Client: The target is a HAD-superfamily hydrolase, subfamily IA, variant 1, from Desulfurococcus: MRCVRTIVVDVDGTLIPSLVDFEGLRERIRRELGVSHELKPLGLSLSRLPLSDEEKQKAWRIVEEEELRTIALLDPEALRGNIEGLRRLAAEGFRIVIATHRSMETLKPVIEKLGLAGYITEAVTRDYSIDRVEQLRYLKARYGDIVFIGDTVYDEDASARAGVEFHRVASHSDLANVLKLLEDRCREAL

The starting minibinder is: MIEVSNVKDFSDLYEAVKEYFRRRGLGGNVRIVSLGSFDDDDSVDYRATVLYRDKEIRIDFRARK

Consultant: All structures and binding effects discussed here are predicted by computation, not measured in a laboratory.

Client: What does Phe10Lys do in the binder's first helix?

Consultant: It ranks lower than the starting design, which remains the current lead. Neither has a reliably modelled position on the target, so contacts cannot explain the difference.

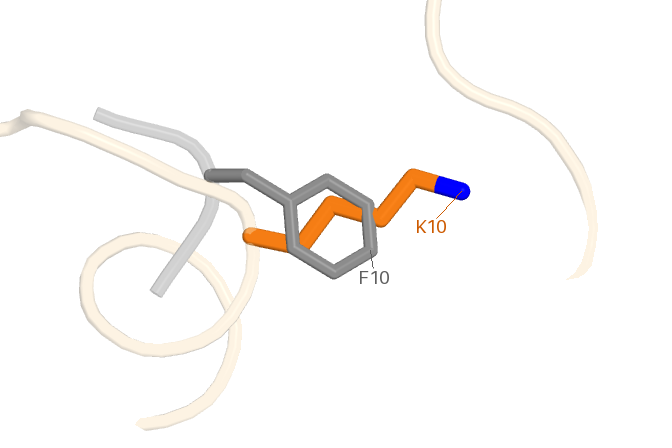
Phe10Lys, with the old binder laid onto the new pose and no target residue near enough to draw; close-ups show old side chains in gray, new ones in orange and target residues in blue. Dashes in these pictures mark polar contacts in a single prediction; the text counts only contacts that most of the models share.

Client: And Tyr14Thr, one turn along?

Consultant: That scores below the start. A large aromatic side chain becomes a small polar one, but with both placements uncertain, no particular contact can be blamed.

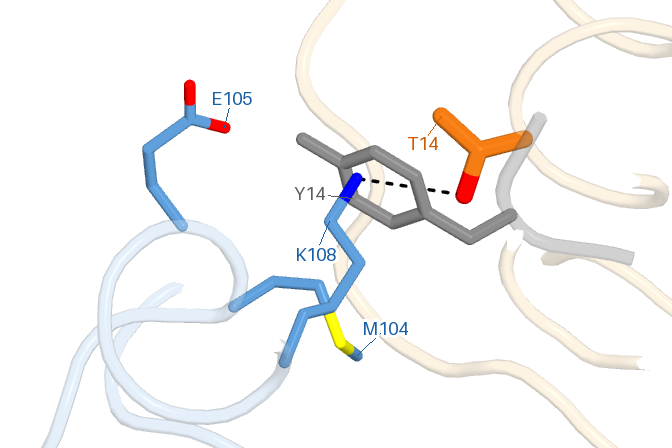
Tyr14Thr with target Met104, Glu105 and Lys108.

Client: How about Leu35Phe, in the first strand?

Consultant: It ranks lower. The side chain stays hydrophobic but grows bulkier, and the binding arrangement remains unresolved.

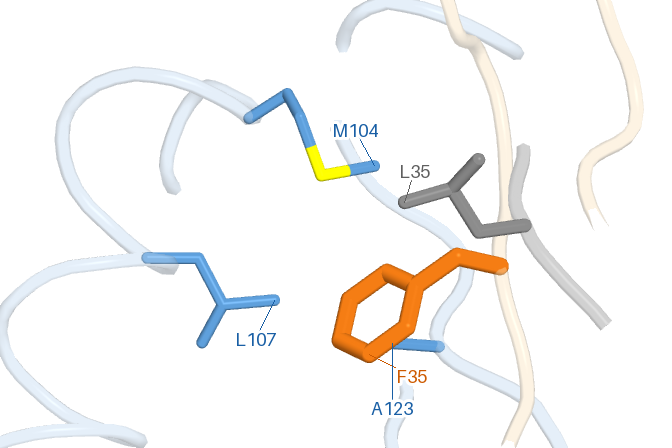
Leu35Phe with target Met104, Leu107 and Ala123.

Client: What about Phe10Gln?

Consultant: Glutamine scores below phenylalanine, again without a dependable pose. Since lysine also loses, this position may prefer a nonpolar side chain.

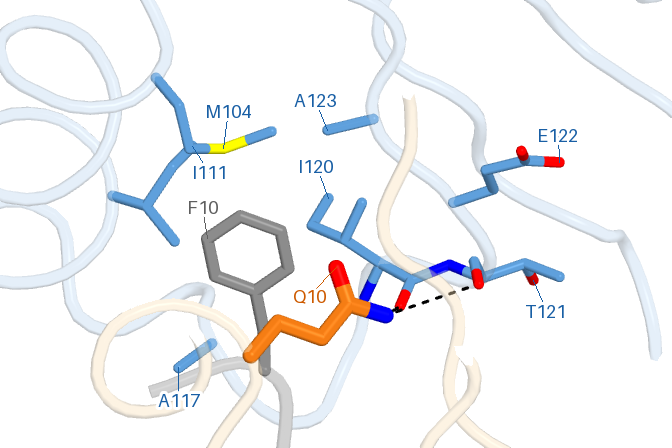
Phe10Gln with target residues including Met104, Ile111, Ala117 and Ile120.

Client: How does Ile32Leu fare in the first strand?

Consultant: It ranks lower, so the start stays the current lead. Only the branching of the side chain changes, and the models are too uncertain to show why that matters.

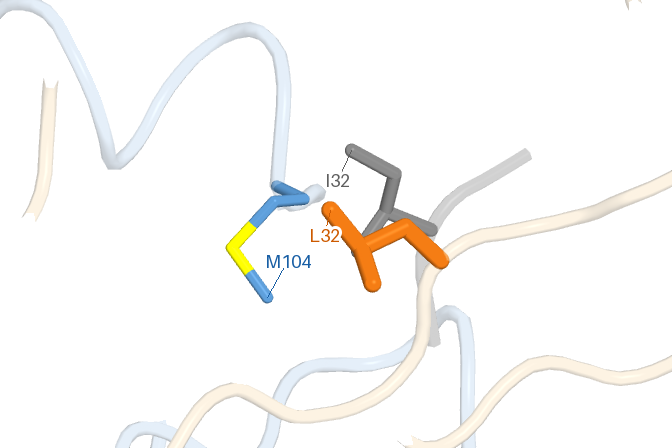
Ile32Leu with target Met104.

Client: And Val33Ala, next door?

Consultant: This scores above the start and becomes the current lead. A credible pose now appears: binder Ala33 hydrogen-bonds to target Thr125, including backbone to backbone, and rests against target Asp127 and Tyr128. The smaller side chain probably lets the two backbones come close enough to pair.

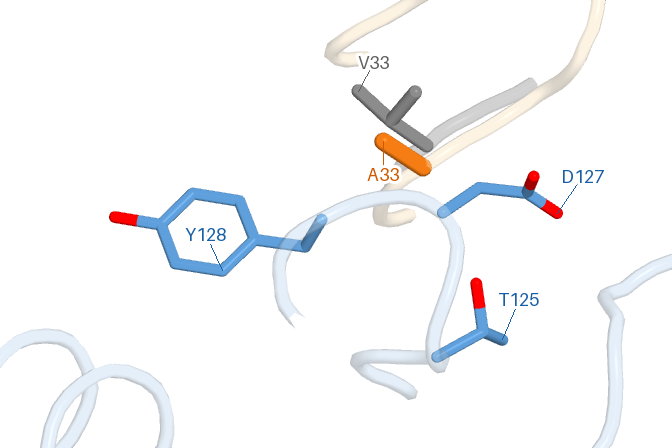
Val33Ala with target Thr125, Asp127 and Tyr128.

Client: With Ala33 in place, what does Asp9Ala do in the loop before the helix?

Consultant: It ranks lower than the current lead. Alanine touches target Ala117 just as aspartate does. Elsewhere, binder Phe38 gains contact with target Arg142, while binder Arg31 and Leu51 no longer nestle against target Asp127. Those losses may contribute, though the local contact explains little.

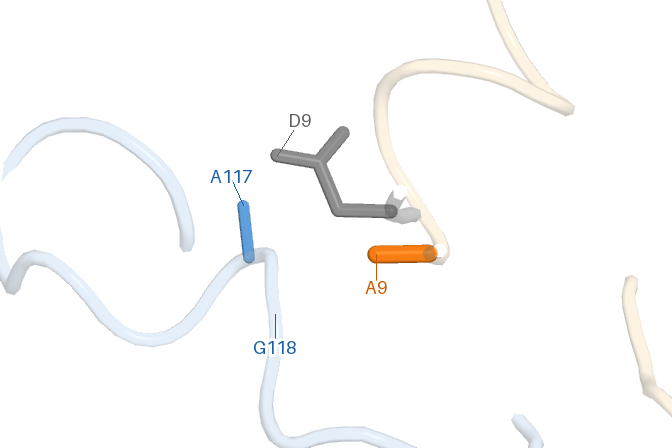
Asp9Ala with target Ala117 and Gly118.

Client: What happens with Gly36Tyr, in the first strand?

Consultant: The design scores far below the current lead and loses its defined placement. Glycine only grazes target Thr121 and Glu122, but light contact need not mean spare room. A ring here may push the paired backbones apart.

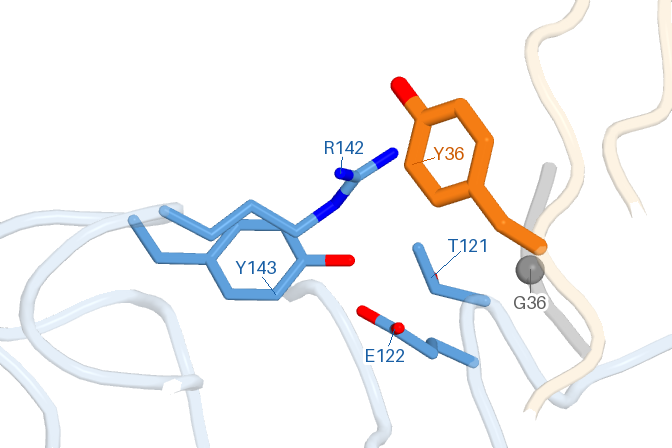
Gly36Tyr with target Thr121, Glu122, Arg142 and Tyr143.

Client: And Gly36His?

Consultant: Histidine also ranks far lower, with no trustworthy pose. Two different rings give the same result, suggesting that this spot needs glycine's small size or its backbone freedom.

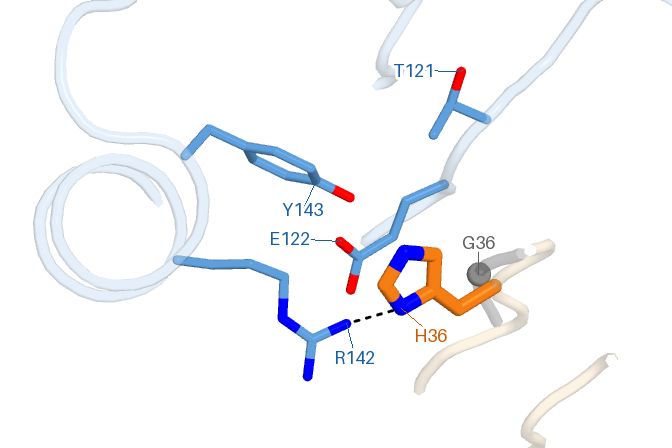
Gly36His with target Thr121, Glu122, Arg142 and Tyr143.

Client: Back in the helix, what about Lys18Asn?

Consultant: It ranks about level with the current lead and is not kept. Lysine forms a salt bridge with target Glu105, whereas asparagine makes no lasting contact. Binder Tyr14 also loses its hydrogen bond to Glu105, while binder Phe38 gains contact with target Arg142. The bridge appears dispensable, perhaps because water competes for the charges or the new contact compensates.

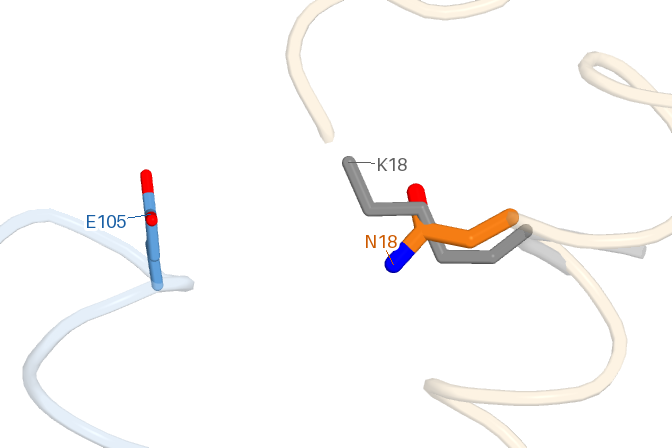
Lys18Asn with target Glu105.

Client: How does Phe10Ile do?

Consultant: It ranks higher and joins Ala33 in the current lead. Phenylalanine touches target Met104, Ile111, Ala117, Ile120 and Ala123, with a backbone hydrogen bond to Ala117; isoleucine keeps only the Ile120 contact. Binder Phe38 now meets target Arg142 and Tyr143, while binder Arg31 loses a salt bridge to target Glu64 and binder Leu51 leaves target Asp127.

The contacts alone don't explain the gain. A smaller side chain that is still hydrophobic, unlike lysine or glutamine, may let the binder seat better.

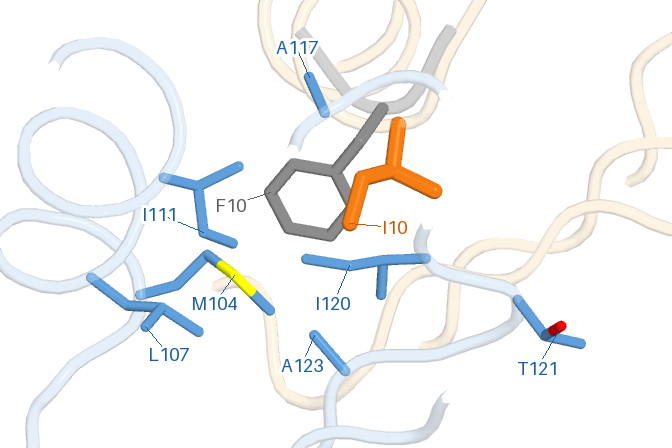
Phe10Ile with target residues including Met104, Ile111, Ala117, Ile120 and Ala123.

Client: What does Arg31Asn do, early in the first strand?

Consultant: It scores far below the current lead. Asparagine still touches target Asp127 but cannot form arginine's salt bridge. Binder Ala33 loses a hydrogen bond to target Thr125 and its contact with Asp127, and binder Ser34 leaves target Val124.

New contacts appear, binder Ile10 with target Ala117 and a hydrogen bond from Ser34 to target Glu122, but evidently do not compensate. Unlike the Lys18 bridge, this charge pair seems to anchor the strand.

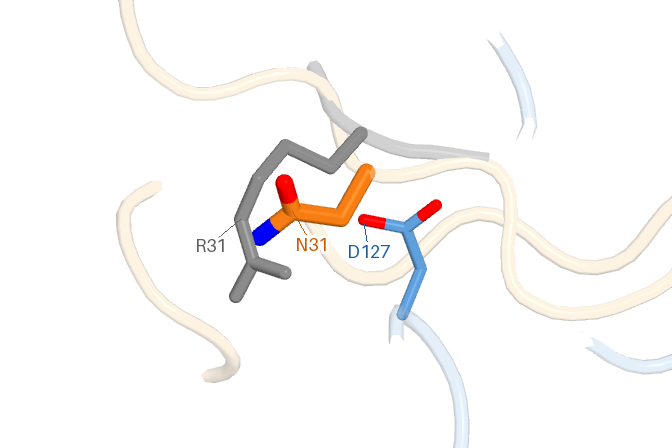
Arg31Asn with target Asp127.

Client: And Asp9Phe, in the loop?

Consultant: That ranks far lower. Aspartate lies against target Ala117, while with phenylalanine the whole placement becomes uncertain. Both a small and a large nonpolar replacement lose, so aspartate's polar group may matter, possibly by stabilizing the start of the binder's helix.

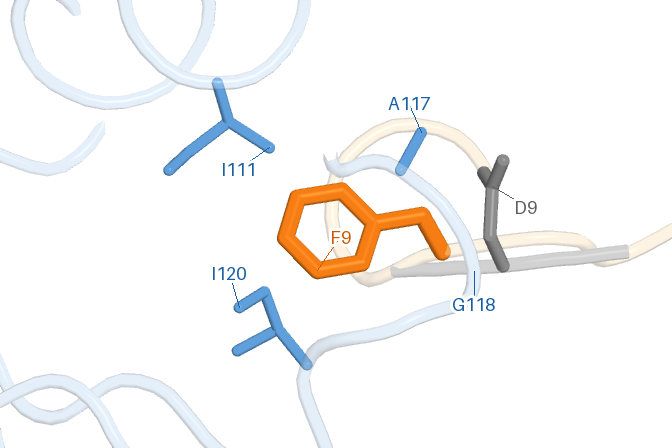
Asp9Phe with target Ile111, Ala117, Gly118 and Ile120.

Client: What about Leu35Glu?

Consultant: Glutamate scores far below leucine and leaves no convincing pose. Binder Leu35 rests on target Met104 while its backbone hydrogen-bonds to that of target Ala123. Burying a charge there is probably costly. Phenylalanine also loses in the starting design, so shape seems to matter along with hydrophobicity.

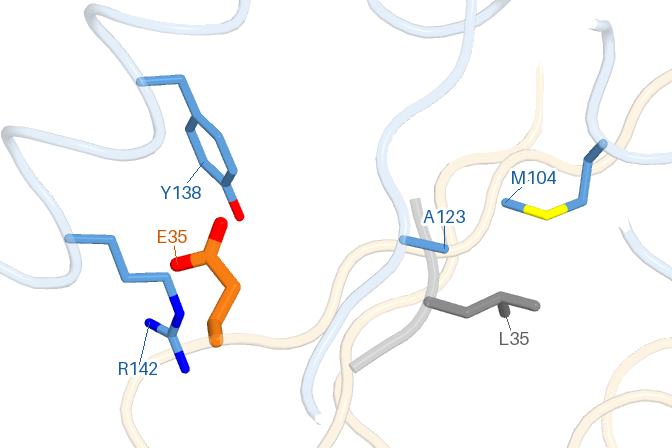
Leu35Glu, with the variant laid onto the earlier design's pose, beside target Met104, Ala123, Tyr138 and Arg142.

Client: And Ser34Val, in the same strand?

Consultant: This step ranks higher and gives a new current lead. Serine touches only target Val124; valine keeps that contact and reaches target Glu122 and Tyr128 too, although binder Phe38 loses contact with target Tyr143. Valine probably covers this surface better, and its branched side chain tends to favor a strand conformation.

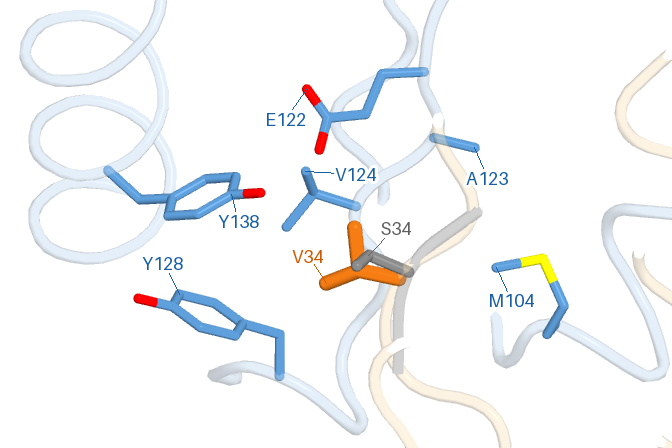
Ser34Val with target residues including Glu122, Val124 and Tyr128.

Client: Which design is best overall?

Consultant: The one carrying Phe10Ile/Val33Ala/Ser34Val. It ranks far higher than the start, and its interface is predicted with confidence. Its sequence is: MIEVSNVKDISDLYEAVKEYFRRRGLGGNVRIAVLGSFDDDDSVDYRATVLYRDKEIRIDFRARK

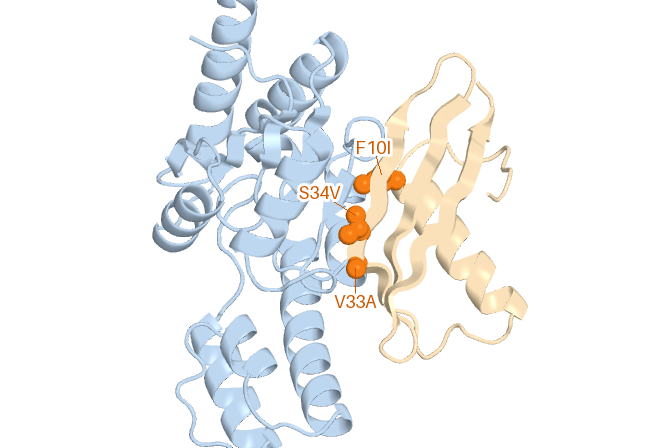
The final complex, with the target in pale blue, the binder in pale orange and side chains that differ from the start as orange spheres.

Client: What does this target want from a binder?

Consultant: The predictions favor a strand paired with the target's backbone, with binder Ala33, Leu35 and Ser37 hydrogen-bonding to target Thr125, Ala123 and Thr121, respectively. Along that strand, they favor a positive arginine at 31 facing target Asp127, a small alanine at 33, a nonpolar valine at 34 over target Val124, and glycine at 36. Binder Ile32 and Leu35 supply aliphatic side chains against target Met104.

In and just before the binder's helix, they favor aspartate at 9, a compact hydrophobic isoleucine at 10 against target Ile120, and tyrosine at 14 across target Met104, Glu105 and Lys108. Binder Lys18 appears replaceable.

The models argue against rings at 36, charge or extra bulk at 35, polar side chains at 10, nonpolar ones at 9, and giving up the charge at 31.